Designing a minibinder against an AlkA N-terminal domain-containing protein

The target is an AlkA N-terminal domain-containing protein from Frigoribacterium.

Target sequence: MRAGGTAPGGSAGEPTRDSRARRLSLAVEGDYDPAHAVGLLAAHSVPGAELTDVAASTHSRVVDLGGAGVDGAARLGRLDVHFGPDVVEVDVVPADGVDLGPADLDRAGALARRWLDLDGDTGAVQAALGADPVLGPLVRARPGIRVTGSPDGFETAVMTVLGQQVSLAAARTFTGRLVAAHGVDVPGTGLRRFPRARRRWPPSTSTSCAPRSA

Starting binder sequence: MRFRLDVRRDDDRFQLTLDVTDDDGNPSRYKVQGTPSEESEEGLLIAAILFRKAARLSPESRRLFFESFRRRR

Co-folded model of the target and the binder:
Amino acid sequence: MRAGGTAPGGSAGEPTRDSRARRLSLAVEGDYDPAHAVGLLAAHSVPGAELTDVAASTHSRVVDLGGAGVDGAARLGRLDVHFGPDVVEVDVVPADGVDLGPADLDRAGALARRWLDLDGDTGAVQAALGADPVLGPLVRARPGIRVTGSPDGFETAVMTVLGQQVSLAAARTFTGRLVAAHGVDVPGTGLRRFPRARRRWPPSTSTSCAPRSA
Amino acid sequence: MRFRLDVRRDDDRFQLTLDVTDDDGNPSRYKVQGTPSEESEEGLLIAAILFRKAARLSPESRRLFFESFRRRR
């Protein structure tokens, strides 16, 4: 007579995730160092606006998904990025009031490739820098380095360079204060938005004339 | 547009120099200096990669990128 085995339900439990989320798989060609990519994001992770888990190789932040929003409002979503050596998987989690369509997923994929430099040609970088007496050894030691930018392109390339200077802890503290002072919560994402107004620059100011001389 | 990226190492210091010649033939030069360490060496490599990418930006974006380096000092 056998003691009864118990067969629990067949499917393994998965982590709870938002049922509105959609997953992208982004292939990465050439040398790629996902540990460096995660480390770089962690070093510049702005508290409240970004969440980086080095041990899990994940990073989350809010992005503008693009497209026409209600009353011109930005259509926001959170990207949950899972870094691998040959593929980067991205869960797109829409903010409240945003319905994802195929065009949103295409834009999110293109944005992630640009932001994370997934289309970067690490072979071309190695060839361009390889003969230099100082840079050659460095690039050979780290052939898969790709420099992350931001989902908005140029402005965050500047922020990335600033954060890679020697005082990483100070850079993180400074940008965390910026988000604390100027960030806004993005409903449905659990994160705050990085200040977008500085990316649009420019213009406006309401001017009160306040002359300043000398 | 053309660019040339040079790196010089003097014992305990690195100097990264980017020379850019725009489409009109006007030259510009940008320099970054640091002391060698493991973080400084990675920082130099990352800066060189970024400078290489920045040389391919539009003229307006390239100008803003390199102005941020000059002000940073």
């Amino acid at each position: 007579m056998r003691a009864g085995g118990t067969a629990p339900g067949g499917s393994a439990g998965e982590p709870t995730r938002d049922s509105r989320a959609r997953r992208l798989s982004l292939a990465v060609e050439g040398d790629y160092d996902p540990a460096h990519a995660v480390g770089l994001l962690a070093a510049h992770s702005v508290p409240g606006a970004e969440l980086t888990d080095v041990a899990a190789s994940t990073h989350s932040r809010v992005v503008d998904l693009g497209g026409a929003g209600v009353d011109g409002a930005a259509r926001l979503g959170r990207l949950d990025v899972h870094f691998g050596p040959d593929v980067v998987e991205v869960d797109v989690v829409p903010a409240d009031g945003v319905d994802l369509g195929p065009a949103d997923l295409d834009r999110a994929g293109a944005l992630a490739r640009r932001w994370l430099d997934l289309d970067g040609d690490t072979g071309a970088v190695q060839a361009a820098l390889g003969a230099d007496p100082v840079l050659g050894p460095l690039v050979r030691a780290r052939p898969g380095i790709r420099v992350t930018g931001s989902p908005d392109g140029f402005e965050t390339a500047v922020m990335t360079v600033l954060g890679q200077q020697v005082s990483l802890a100070a850079a993180r503290t400074f940008t965390g204060r910026l988000v604390a002072a100027h960030g806004v919560d993005v409903p449905g994402t659990g994160l705050r938005r990085f200040p977008r107004a500085r990316r649009r620059w420019p213009p406006s100011t309401s001017t009160s004339c306040a002359p300043r001389s000398a | 547009m053309r660019f040339r990226l040079d790196v010089r190492r003097d014992d305990d210091r690195f100097q990264l120099t980017l020379d850019v010649t725009d489409d009109d033939g006007n030259p510009s030069r940008y320099k970054v200096q640091g002391t060698p360490s493991e973080e400084s060496e990675e920082g130099l490599l990352i800066a060189a990669i970024l400078f290489r990418k920045a040389a391919r930006l539009s003229p307006e974006s390239r100008r803003l990128f390199f102005e941020s380096f000059r002000r940073r000092r």

All structures and effects on binding described here are computed rather than measured, so they may be mistaken.

The first mutant has alanine in place of Val7, on the binder's first strand, and glycine in place of Ala48, on its first helix. The pair is predicted to be advantageous. Ala7 keeps the contacts with target Val134 and Leu135 and adds a backbone hydrogen bond to target Asp132. Ala48 rests against target Leu135, whereas glycine only grazes it and Leu129. The binder shifts, bringing its Leu44 onto target Leu138. Smaller side chains may let it settle closer, although neither substitution can be credited alone. Both are carried forward.

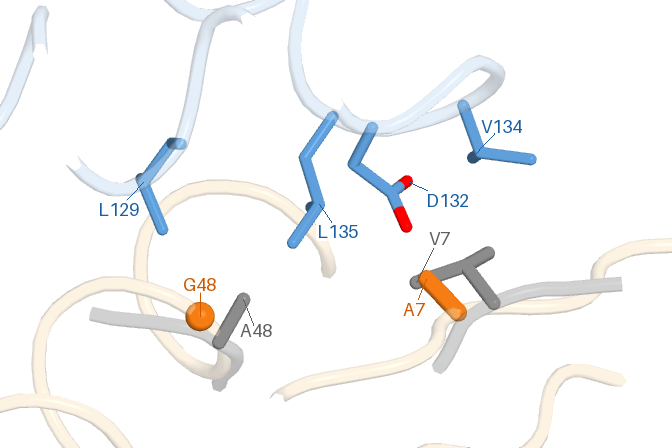
Alanine in place of Val7 and glycine in place of Ala48, with old side chains gray, new ones orange, and target Leu129, Asp132, Val134 and Leu135 blue. Only one of the repeated predictions is pictured each time, with dashes for its possible hydrogen bonds; the text counts only contacts that most of the models share.

Valine in place of Glu41, on the first helix, is expected to hurt. The glutamate lies against target Leu138, and with valine the binder can no longer be placed reliably. A hydrophobic residue might seem a natural partner for leucine, but valine is short and branches next to the backbone, which may cost both reach and helix stability. Glu41 stays.

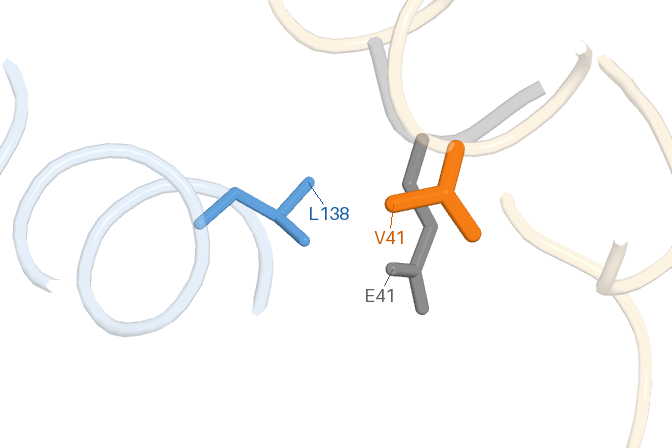
Valine in place of Glu41, shown with target Leu138.

Further along that helix, valine in place of Arg52 is predicted to be advantageous. Arginine lies across target Ala124, Val125 and Ala128, while valine meets Val125, Ala128 and Leu129. As the pose adjusts, binder Phe3 also reaches target Ala128. These target side chains are nonpolar, so a compact hydrophobic group plausibly suits them better than a long, charged one. This mutant becomes the best design so far.

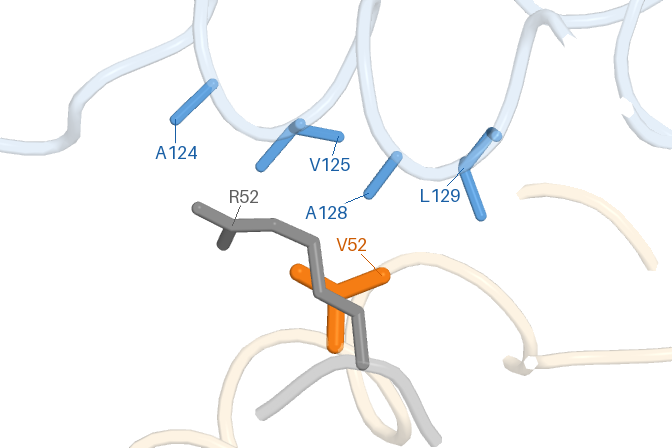
Valine in place of Arg52, with target Ala124, Val125, Ala128 and Leu129.

The next mutant combines methionine in place of Ala7 with glutamine in place of Leu50, on the first helix, and is predicted to be severely damaging. Methionine still meets target Val134 and Leu135, but the backbone hydrogen bond to Asp132 disappears. Leu50 touches target Val147, Phe154 and Val158, of which glutamine retains only Val147. The binder moves, and its Leu44 leaves target Leu138. Crowding at position 7, lost hydrophobic contact at position 50, or both could be responsible. The mutant is dropped.

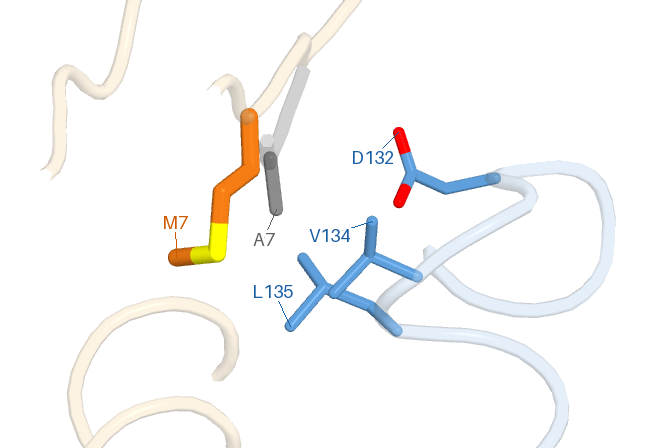
Methionine in place of Ala7, with target Asp132, Val134 and Leu135.

Serine in place of Asp6, on the first strand, is expected to help. The binder's aspartate sits close to target Asp132, putting negative charges side by side. Serine is neutral and, in the shifted pose, only brushes that residue. The benefit probably comes from relieving repulsion, which shows how a substitution can be useful without making a firm contact. Ser6 is kept.

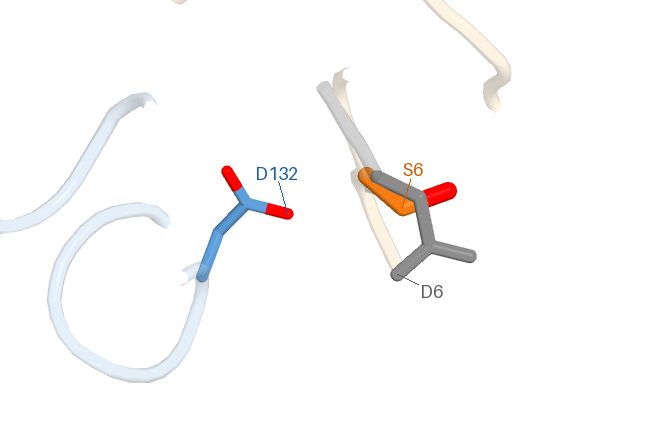
Serine in place of Asp6 near target Asp132, with the old binder laid onto the new pose.

Isoleucine in place of Arg9, on the same strand, is predicted to be tolerated, with no clear gain. Arginine has no consistent partner on the target. Isoleucine reaches target Val134, and binder Phe65 gains contact with target Val158. The contacts do not explain why this extra packing brings no benefit. The best design so far retains Arg9.

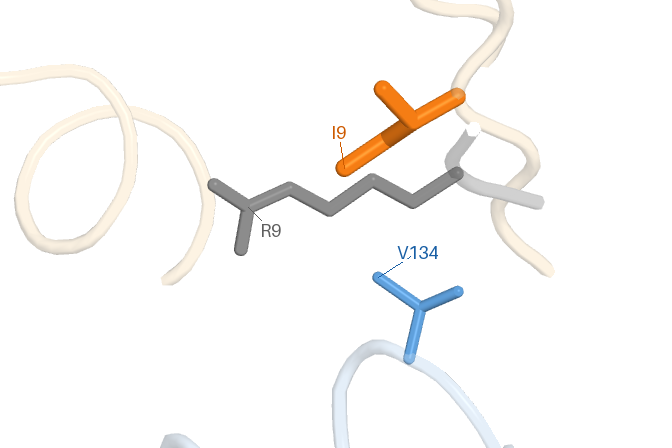
Isoleucine in place of Arg9, with target Val134.

With leucine in place of Phe3, near the start of the first strand, the predicted effect is damaging. The phenyl ring rests on target Ala128, which leucine hardly reaches. The binder repositions, so that its Leu5 forms a hydrogen bond with target Ala128, backbone to backbone, while its Val52 loses target Leu129. The new bond apparently fails to make up for the lost packing. Phe3 stays.

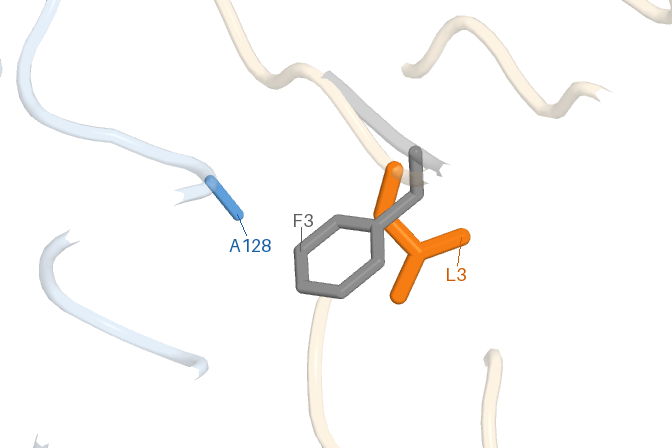
Leucine in place of Phe3 near target Ala128, with the old binder superimposed on the new pose.

Valine in place of Leu5, on the first strand, together with glutamine in place of Leu50, is expected to help. Leu5 touches target Leu129 and Leu135, and valine keeps only Leu129 as the pose shifts. Position 50 meets target Val147 both before and after. Valine's preference for strands may contribute, but the contacts offer no clear explanation, and neither substitution is tested alone. Both are carried forward.

Gln50 thus appears in both a damaging pair and an advantageous one. That casts suspicion on Met7 in the earlier mutant without proving its role, because Leu50 then had contacts with target Phe154 and Val158 to lose as well.

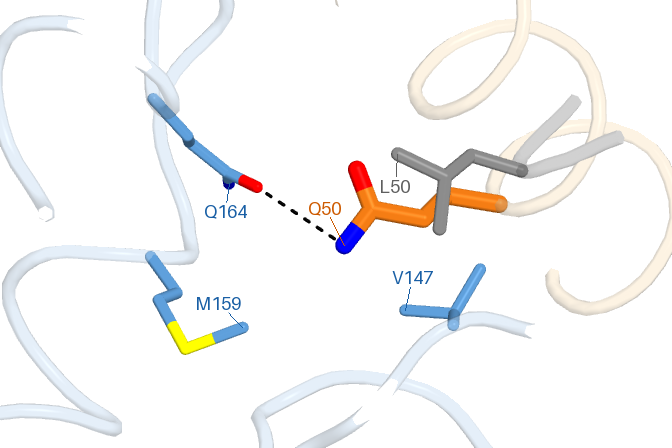
Glutamine in place of Leu50, with target Val147, Met159 and Gln164.

On the binder's second helix, serine in place of Arg72 is predicted to be neutral. A glancing contact with target Leu162 gives way to an equally faint one with Gln164, and the shift takes binder Leu44 off target Leu135. Position 72 seems too peripheral to matter much, and arginine is retained.

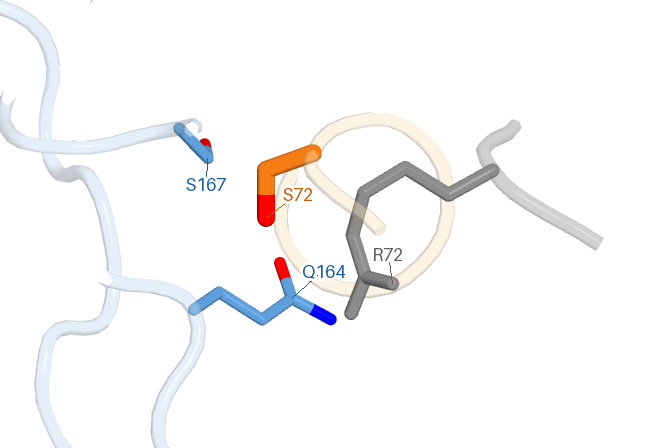
Serine in place of Arg72, with target Gln164 and Ser167 and the old binder laid onto the new pose.

Phenylalanine in place of Leu44, on the first helix, is expected neither to help nor to hurt. Leucine already lies against target Leu135 and Leu138. The ring keeps both and adds Val134 as the binder adjusts. There appears to be room for a larger hydrophobic group, but leucine may already do what is needed, and it stays.

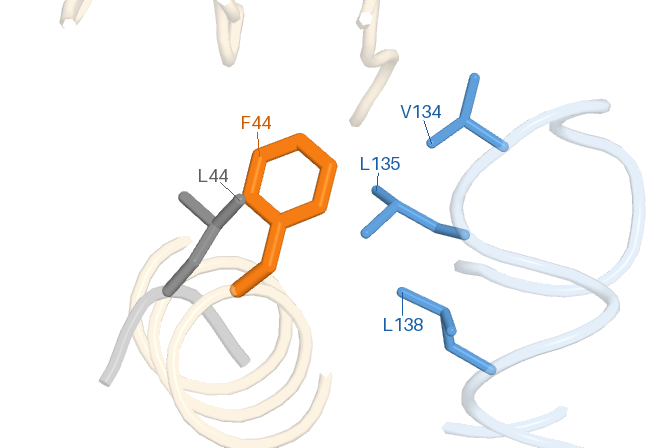
Phenylalanine in place of Leu44, with target Val134, Leu135 and Leu138.

Another mutant carries alanine in place of Ser37, in a loop, and leucine in place of Phe69, on the second helix. The pair is predicted to be tolerated, without improvement. Position 37 has no lasting contact with the target in either form. Phe69 leans on target Leu162, which leucine only skims in the altered pose, suggesting that this contact contributes little. Neither substitution is kept.

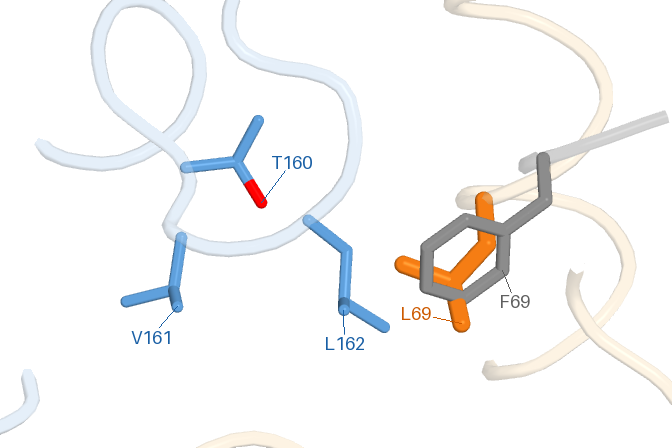
Leucine in place of Phe69, with target Thr160, Val161 and Leu162.

Methionine in place of Ile46, on the first helix, and phenylalanine in place of Ser58, in a loop, are together expected to make little difference. Isoleucine meets target Val147, and the longer methionine also reaches His36 and Leu40, with a change of pose. Neither residue at position 58 engages the target steadily. Methionine's wider reach might be offset by the cost of ordering a flexible chain, or by the accompanying phenylalanine. The best design so far is unchanged.

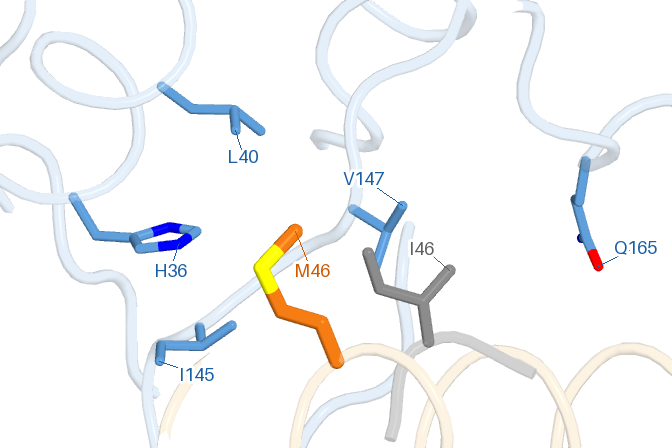
Methionine in place of Ile46, with target His36, Leu40, Ile145, Val147 and Gln165.

For phenylalanine in place of Arg9, the predicted effect is neutral. The binder shifts and the ring finds target Val134, where arginine has no stable contact. This echoes the isoleucine mutant, so hydrophobic contact from position 9 seems to be worth little. Arg9 remains.

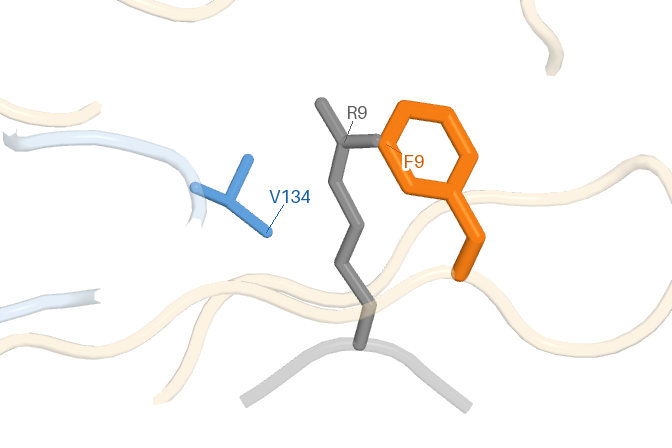
Phenylalanine in place of Arg9, with target Val134.

Isoleucine in place of Glu41, combined with tyrosine in place of Gly48, is expected to hurt greatly. Beforehand, Glu41 rests on target Leu138 and Gly48 lies just within reach of target Leu129 and Leu135. The mutant has no dependable modelled arrangement, so its contacts are unknown. Isoleucine branches like the valine tried at position 41, and tyrosine may not fit where glycine sits. Either could be at fault, and both are discarded.

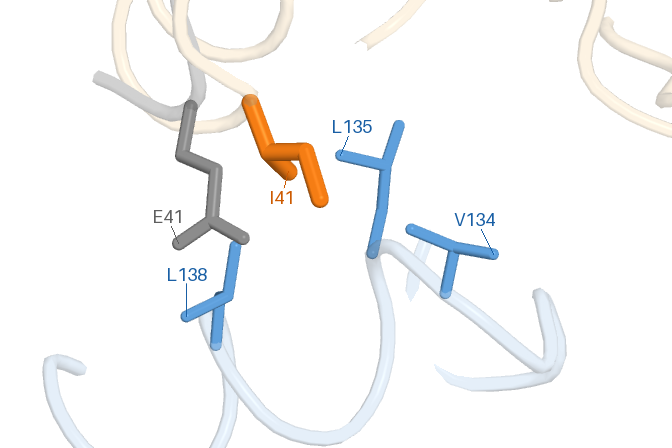
Isoleucine in place of Glu41, with target Val134, Leu135 and Leu138.

Phenylalanine in place of Ser68, on the second helix, is predicted to be tolerated but brings no advantage. Serine lightly touches target Thr160, and after a shift the ring merely grazes target Gln164. It apparently finds no hydrophobic pocket to fill, and Ser68 stays.

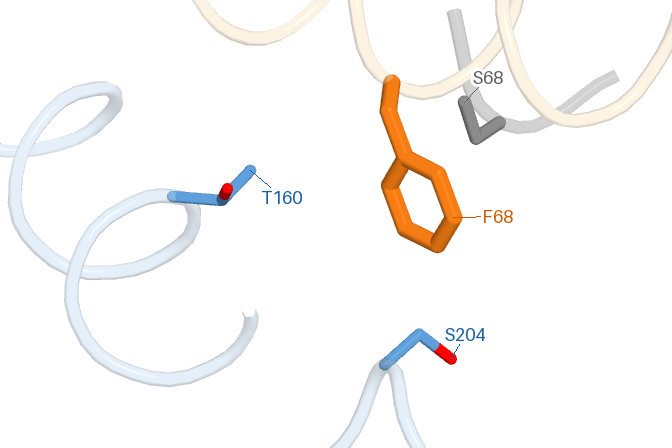
Phenylalanine in place of Ser68, with target Thr160 and Ser204.

A mutant with threonine in place of Ala7 and phenylalanine in place of Gly48 is predicted to be severely damaging. In the best design so far, Ala7 hydrogen-bonds through its backbone to target Asp132 and nestles against Val134 and Leu135, while Gly48 skims target Leu129 and Leu135. With both enlarged, the binder's placement becomes uncertain. Added bulk probably obstructs a close approach, though the effects cannot be separated. Neither substitution is adopted.

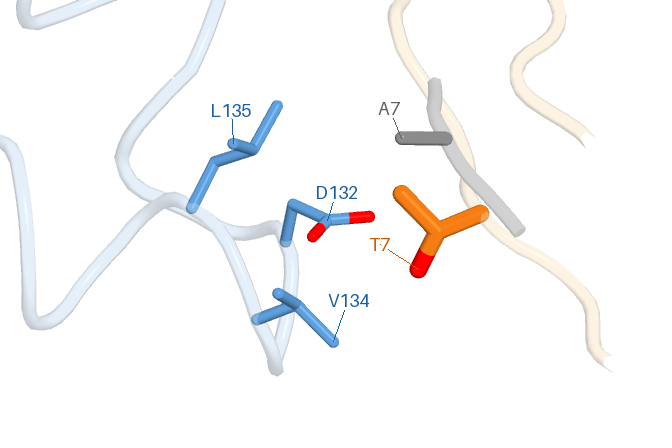
Threonine in place of Ala7, with target Asp132, Val134 and Leu135.

The best design overall differs from the start by carrying Val5, Ser6, Ala7, Gly48, Gln50 and Val52. It is predicted to bind far better than the starting design, and its interface is modelled with confidence.

Final binder sequence: MRFRVSARRDDDRFQLTLDVTDDDGNPSRYKVQGTPSEESEEGLLIAGIQFVKAARLSPESRRLFFESFRRRR

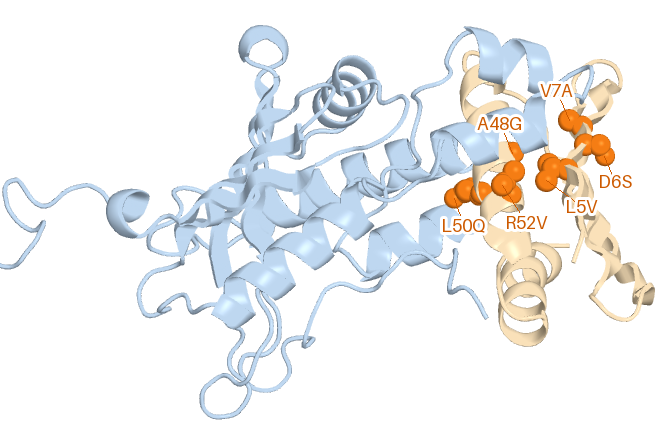
The whole final complex, with the target pale blue, the binder pale orange, and side chains that differ from the start as orange spheres.

The predictions favor a binder whose first helix and first strand cover the target's hydrophobic surface. On the helix, Leu44 and Leu45 between them cover target Leu135, Leu138 and Val139. Binder Ile46, Ile49 and Gln50 gather around target Val147, with Ile49 also meeting target Val125 and Ile145. A compact nonpolar residue at binder position 52 and an aromatic ring at position 3 suit the patch around target Ala128, while binder Val5 meets target Leu129. Charged residues complete the interface: binder Glu42 forms a hydrogen bond with target His36 and a salt bridge with Arg142, and binder Lys53 pairs with target Asp117, although no mutant tests these links.

Near target Asp132 and Leu135, the predictions favor small residues at binder positions 7 and 48 and a neutral one at position 6, with glutamate kept at position 41 beside target Leu138. They disfavor negative charge at position 6, leucine at position 3, branching next to the backbone at position 41, and the tested combinations that enlarge position 7 or 48. Extra hydrophobic contact from position 9 or 44, like the changes tried on the second helix, brings no predicted gain.